# Variants of a minibinder for an Arenibacter family 43 glycosylhydrolase

Target sequence: MLLYKGTYYLTYCSIKSVRMVTSNDLIHWSKPKTILKTNKFDPESPSLIFYKNTFYLFVCAWEDDWDGTDIQGAYTHKAYVYNSNDLSDFGTDNEKEITVLNSHAPEIFQGEDGQWYISSVEWPYRGVSIDKLTWEVQR

Starting binder, the first reference: GITDKDDDREYRLLIPDNPEGIIFIEQVADVAAEIYKKYGISDLFVLGAIIKSLASEADFSDDETIELIKKVSKELGEDKLLKLLA

In silico complex, binder last:
Amino acid sequence: MLLYKGTYYLTYCSIKSVRMVTSNDLIHWSKPKTILKTNKFDPESPSLIFYKNTFYLFVCAWEDDWDGTDIQGAYTHKAYVYNSNDLSDFGTDNEKEITVLNSHAPEIFQGEDGQWYISSVEWPYRGVSIDKLTWEVQR
Amino acid sequence: GITDKDDDREYRLLIPDNPEGIIFIEQVADVAAEIYKKYGISDLFVLGAIIKSLASEADFSDDETIELIKKVSKELGEDKLLKLLA
Repeated sequence: MLLYKGTYYLTYCSIKSVRMVTSNDLIHWSKPKTILKTNKFDPESPSLIFYKNTFYLFVCAWEDDWDGTDIQGAYTHKAYVYNSNDLSDFGTDNEKEITVLNSHAPEIFQGEDGQWYISSVEWPYRGVSIDKLTWEVQR
Repeated sequence: GITDKDDDREYRLLIPDNPEGIIFIEQVADVAAEIYKKYGISDLFVLGAIIKSLASEADFSDDETIELIKKVSKELGEDKLLKLLA
């Protein structure tokens, strides 16, 4: 959940989409808005971050043709990252994808030392890992 | 851009395999408290999400997950975590 300029932004996944609701008080929530359409995969575990005047959306995925019989390896260990200056529009599929990180269900945070970190769920039954996250200038 | 380093994971908790397949809530609570202190996490919503991920990997029931959050809150002296149970 992102707090930005006094508004809370909560992202969640639905069929072939990432959606967002907003609140000023954590009690009353807006109608849902689709912010990313994912025609090529089923999205999971979205995270939304604001950094240096840009919004970043992190999304995990699993295969479209998964029929529910795959007990293991249903999720990729990949977090797709999108950026936008408009919280309502992260595009469709890979239009605004900027990179792929080696993480599943990530949480992104800044520690007391100012260092950025990313968590990863090491599914199945392998716990949680934490890694350093580096912001690089695009050229 | 944004990058991570796969081979340089700074912290990794592995859920131990044991003969009974049981993970004790106190062990997970100690790890969650360690993560909070080591990284100086100021966003308790992020910490709450990590705790819920650990509970899920440990195959905790909803009641055990609530108990875990209560134990972490007590260990940290942070009643604010209890607000995440809403």

Every structure and effect described here is computed, and no binding has been measured.

## G1A + K5P + D8N + I35T

Q: The binder's G1 and K5 make backbone hydrogen bonds to target E136 and D131, its D8 grazes D131, and its I35 packs against I130. How do these four replacements fare?

A: They are predicted to be strongly deleterious, and no reliable pose emerges. Proline may disrupt the first strand and threonine may weaken hydrophobic packing, but neither is tested alone.

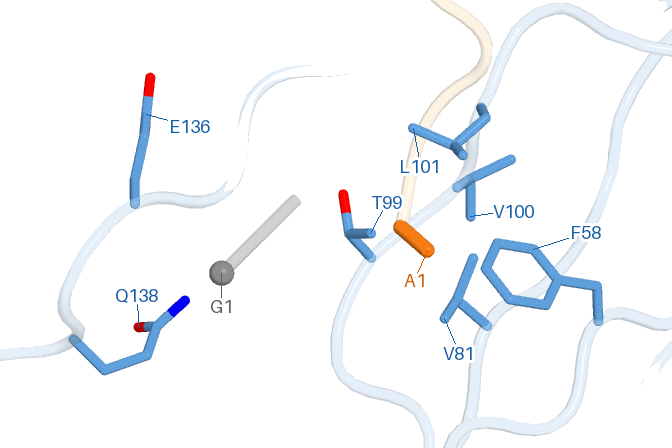
Binder G1A near target E136 and Q138, overlaid on the earlier pose, with the old residue gray, the new one orange and the target blue. Each close-up shows one of several predicted models, with close polar atoms joined by dashes; the text follows the consensus of the predictions, so the two can differ.

## E10D + L54Y

Q: Binder E10 pairs its backbone with target I130 and rests against K132, while binder L54 contacts target V128. What if the first shrinks and the second grows?

A: The variant is inferior by the score. Its placement is uncertain, so contacts cannot show which replacement is responsible.

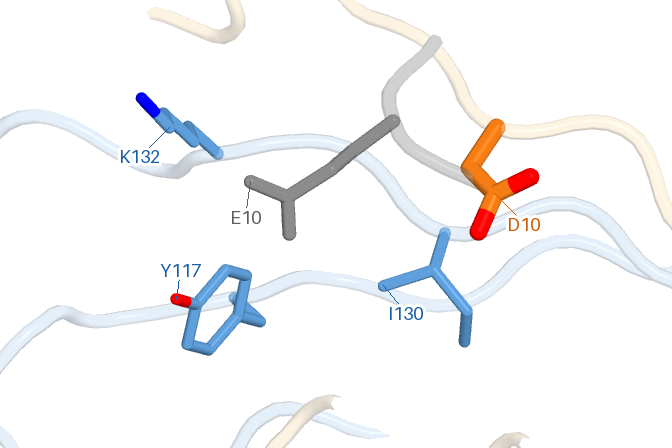
Binder E10D near target Y117, I130 and K132.

## V46A

Q: In the binder's second helix, V46 lies against target F109. Does alanine suffice?

A: This replacement is predicted to be deleterious. No dependable pose is found, perhaps because a lone methyl group covers too little of the aromatic ring.

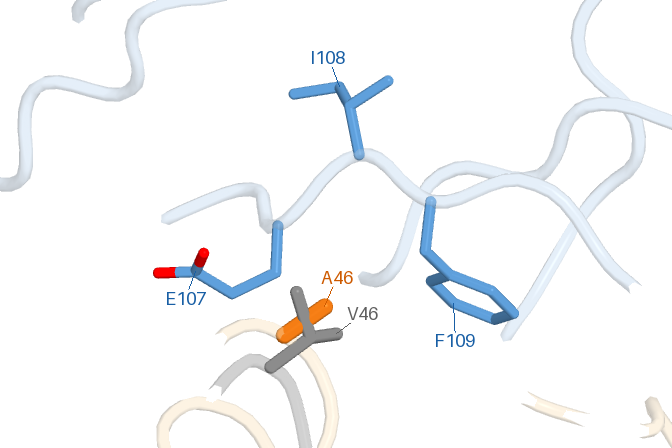
Binder V46A near target E107, I108 and F109.

## D7E + R12F

Q: Binder D7 has no lasting target contact, and R12, in the second strand, leans on target S129. What do glutamate and phenylalanine bring?

A: The pair is far superior by the score and becomes the reference. Binder F12 packs against target I130 and pairs its backbone with V128, while E7 finds no steady partner. Binder Y11 loses its backbone bond to I130, and I2 trades target F58 and V81 for Y56, I98 and L101. Nonpolar cover for I130 plausibly helps, although the two replacements are not separated.

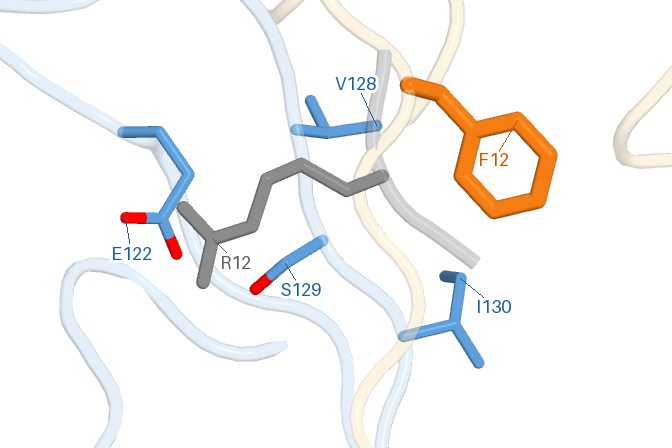
Binder R12F near target V128, S129 and I130.

## R9Y + F12H

Q: Binder R9 forms a salt bridge with target D131 and hydrogen bonds with N102 and S129, and binder F12 covers target I130. Can tyrosine and histidine stand in?

A: A large deleterious effect is predicted, with no trustworthy pose. Losing the positive charge beside D131, putting a polar ring beside I130, or both could explain it.

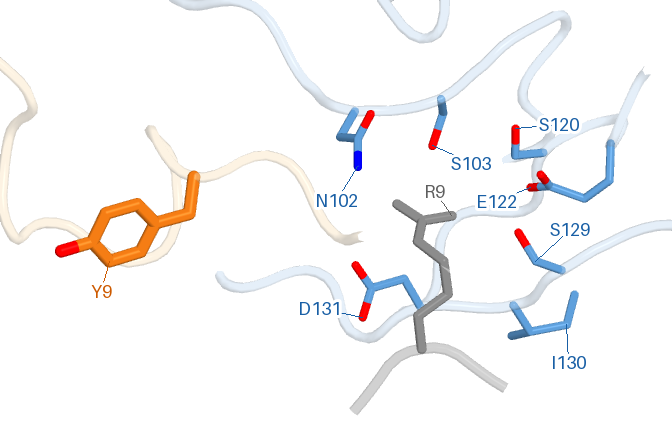
Binder R9Y near target N102, S129 and D131, overlaid on the earlier pose.

## I2K + K5H + L13A + Y39R

Q: Binder I2 sits among target Y56, I98, L101, L133 and W135, and Y39 against target F109, Y117 and I130. The binder's K5 backbone bonds to target D131 and K132, and its L13 skims target Y125 to G127. What follows from replacing all four?

A: By the score, the result is far inferior. The binder cannot be placed with confidence. Charges entering two hydrophobic patches are a likely cause, though no single replacement can be blamed.

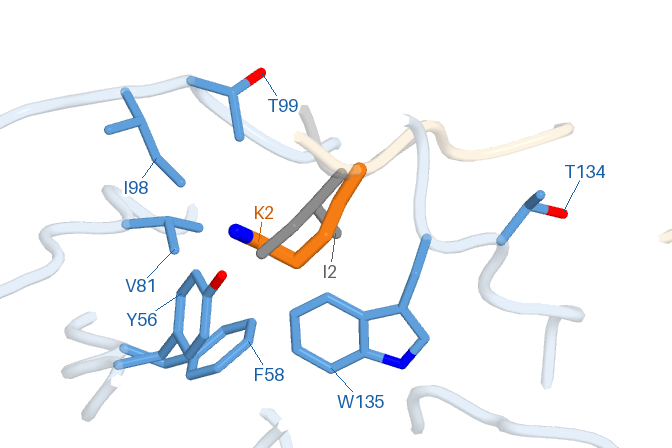
Binder I2K near target Y56, I98 and W135.

## D4L

Q: Binder D4, in the first strand, touches target L101, bonds to the N102 backbone and lies near the like charge of D131. How does leucine compare?

A: Leucine is predicted to be beneficial, and this variant is the new reference. Binder L4 nestles among target F58, V81, L101, L133 and W135. The strand pairing slides by two residues, so binder G1 now bonds to target Q138 and T3 to E136, while I2 leaves Y56 and I98. The gain probably comes from filling a hydrophobic pocket that suits an acid poorly.

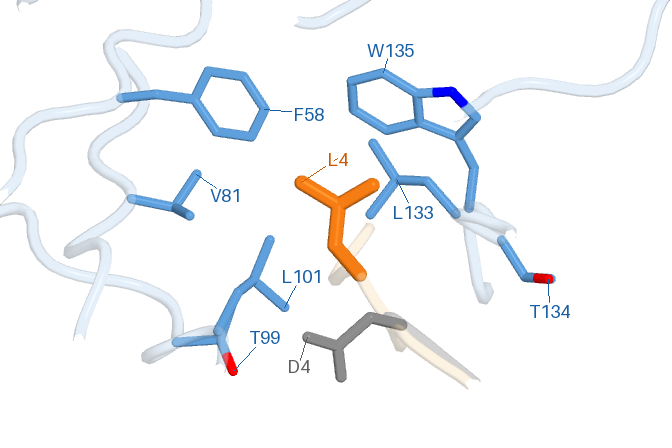
Binder D4L near target F58, V81, L101, L133 and W135, with the old binder overlaid on the new pose.

## L4F + L13F + F45W + L54Y

Q: Binder L4 fills that pocket, L13 brushes target Y125 to G127, F45 meets target M1, and L54 meets target G127 and V128. What do larger, aromatic side chains do?

A: Together they are predicted to be strongly deleterious. Yet binder F4 adds target Y56 and T99, F13 packs against target E122 and Y125, and W45 and Y54 keep the old partners. Binder D6 loses its packing with target L101 and D131. Crowding is possible, but the contacts do not clearly explain the decline.

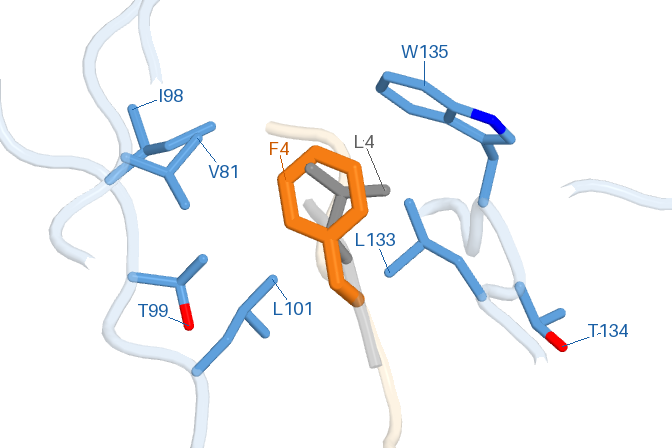
Binder L4F near target V81, T99, L101 and W135.

## Y39W

Q: Binder Y39, in the first helix, rests against target F109, Y117 and I130. How does tryptophan do there?

A: It is far inferior by the score and yields no reliable pose. The double ring may not fit a site that accommodates tyrosine, and the hydroxyl is also lost.

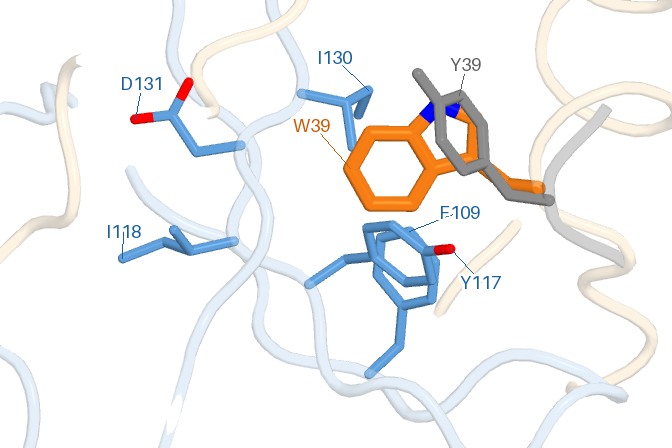
Binder Y39W near target F109, Y117 and I130, overlaid on the earlier pose.

## E7P + A49R + I50E + A58V

Q: Binder E7 now pairs its backbone with target K132. In the second helix, A49 and I50 contact target E107, I50 also meets S119, and A58 grazes R126. What is the combined effect?

A: The set is predicted to be highly deleterious, leaving the pose unresolved. Proline lacks the amide hydrogen used in strand pairing, and binder E50 could repel target E107, but their shares are unknown.

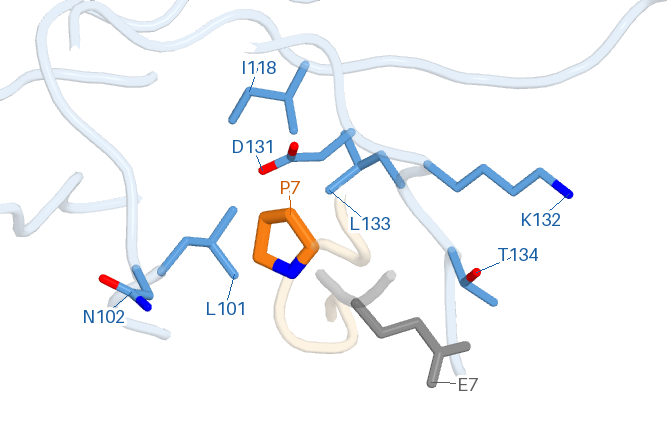
Binder E7P near target D131, K132 and L133.

## D6Q + L47F + E67R + K80E

Q: Binder D6 contacts target L101, bonds to the N102 backbone and sits against the negative D131. Binder L47, E67 and K80 have no steady target partners. How does this combination compare?

A: It is superior by the score, and all four replacements enter the reference. Binder Q6 keeps the old contacts, adds packing against target N102 and I118, and hydrogen bonds to S103 and D131. Binder I35 regains target I130, while R9 loses its hydrogen bond to S129. Turning repulsion into a hydrogen bond is a plausible reason, but the other three, still without steady target contacts, may contribute through the fold.

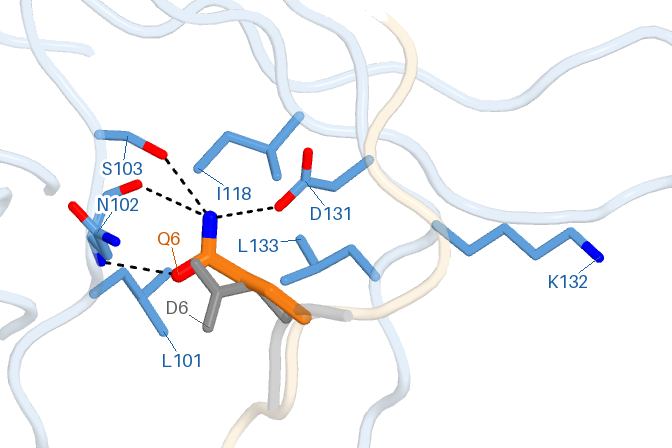
Binder D6Q near target N102, S103, I118 and D131.

## Q6Y + D8I

Q: Binder Q6 bonds to target N102, S103 and D131, and the loop residue D8 forms a salt bridge with target K132. What happens with tyrosine and isoleucine?

A: The variant is much inferior by the score. Binder Y6 only skims target D131, and I8 scarcely reaches I130 and D131. Losing both sets of polar interactions probably accounts for the drop.

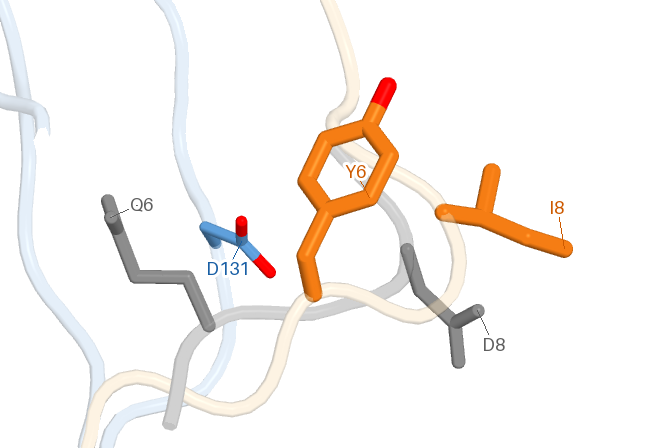
Binder Q6Y + D8I near target D131, with the old binder overlaid on the new pose.

## G1N + L4W

Q: Binder G1 pairs its backbone with target Q138, and L4 occupies the pocket around target F58 and L133. What does added bulk do?

A: The prediction is a deleterious effect. Binder N1 keeps the backbone bond and adds packing against Q138. Binder W4 reaches target I49, Y51, Y56 and W116 but leaves V81 and L101. It may be too large for leucine's seat, although it is not tested alone.

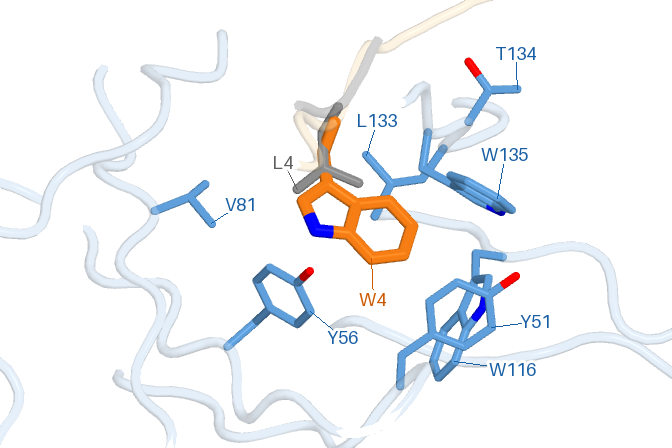
Binder L4W near target Y51, Y56, W116 and W135.

## L44P

Q: Binder L44, in the second helix, has no persistent target contact. What does proline do here?

A: It is predicted to be neutral, and the reference stands. Binder P44 also stays clear of the target, while L14 and A58 lose contacts with target R126. Proline may be tolerated because the position is near the helix's start.

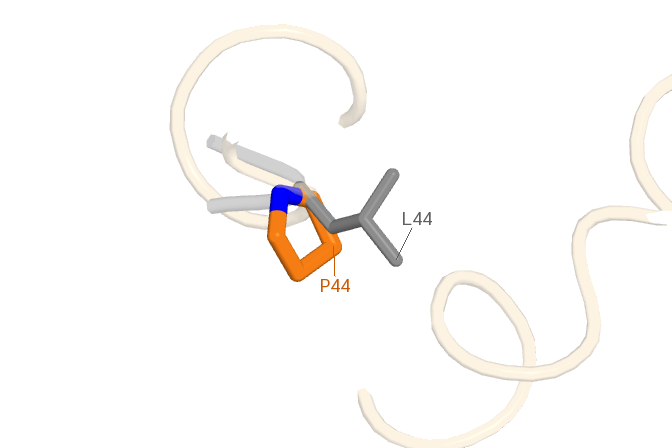
Binder L44P, with no target residue close enough to draw.

## V31T

Q: Binder V31, in the first helix, also lacks a steady partner on the target. Does a hydroxyl matter?

A: The two designs are about level by the score, so valine stays. Binder T31 gains no steady contact, and L14 and L54 lose target R126 and G127, respectively. Threonine's similar shape probably limits the effect.

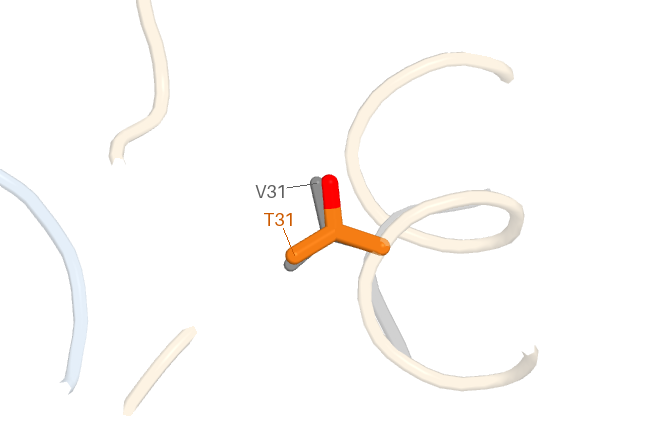
Binder V31T, with no target residue near enough to show.

## I41L

Q: Binder I41, in a loop between helices, presses against target F109. How does its isomer fare?

A: Leucine is predicted to be strongly deleterious. It still touches F109, but the pose shifts: binder F45, V46 and I50 lose their packing with target M1, F109 and E107, respectively, despite new contacts from binder I2, I35 and Y36. Isoleucine's branching may help seat the second helix.

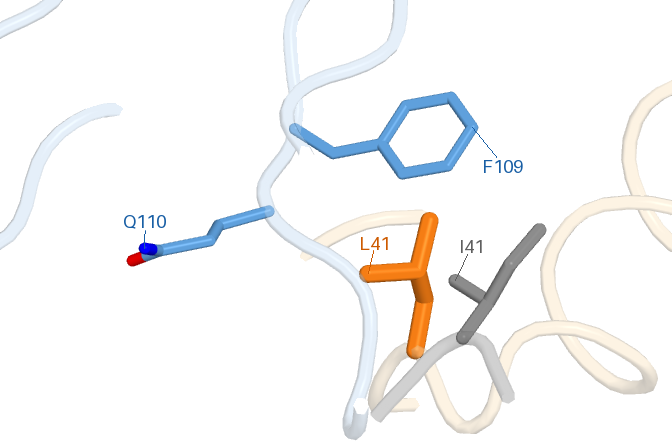
Binder I41L near target F109 and Q110.

## The best design and what the target favors

The best design carries D4L + D6Q + D7E + R12F + L47F + E67R + K80E. It is far superior to the start by the score, and its interface is predicted with confidence.

Its sequence: GITLKQEDREYFLLIPDNPEGIIFIEQVADVAAEIYKKYGISDLFVFGAIIKSLASEADFSDDETIRLIKKVSKELGEDELLKLLA

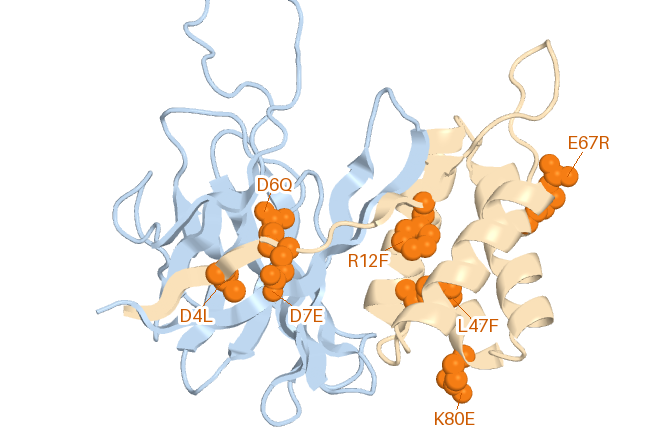
The final complex, with the target pale blue, the binder pale orange and the side chains that differ from the start as orange spheres.

The predictions favor two binder strands pairing with the target's backbone between R126 and Q138. Binder position 4 does best with leucine in the pocket of target F58, V81, L101, L133 and W135. Combined replacements suggest a neutral hydrogen-bonding side chain at binder 6 and a positive one at 9, both beside target D131, an acid at 8 for target K132, and a nonpolar ring at 12 over target I130.

Around target F109, the predictions favor keeping binder Y39, I41 and V46, where even conservative replacements are deleterious. Binder positions 31 and 44, which lack steady target contacts, tolerate the changes tried. Variants with prolines in the first strand, charges in hydrophobic patches or enlarged side chains at position 4 all fare poorly, so these are best avoided, though each is tested only alongside other replacements.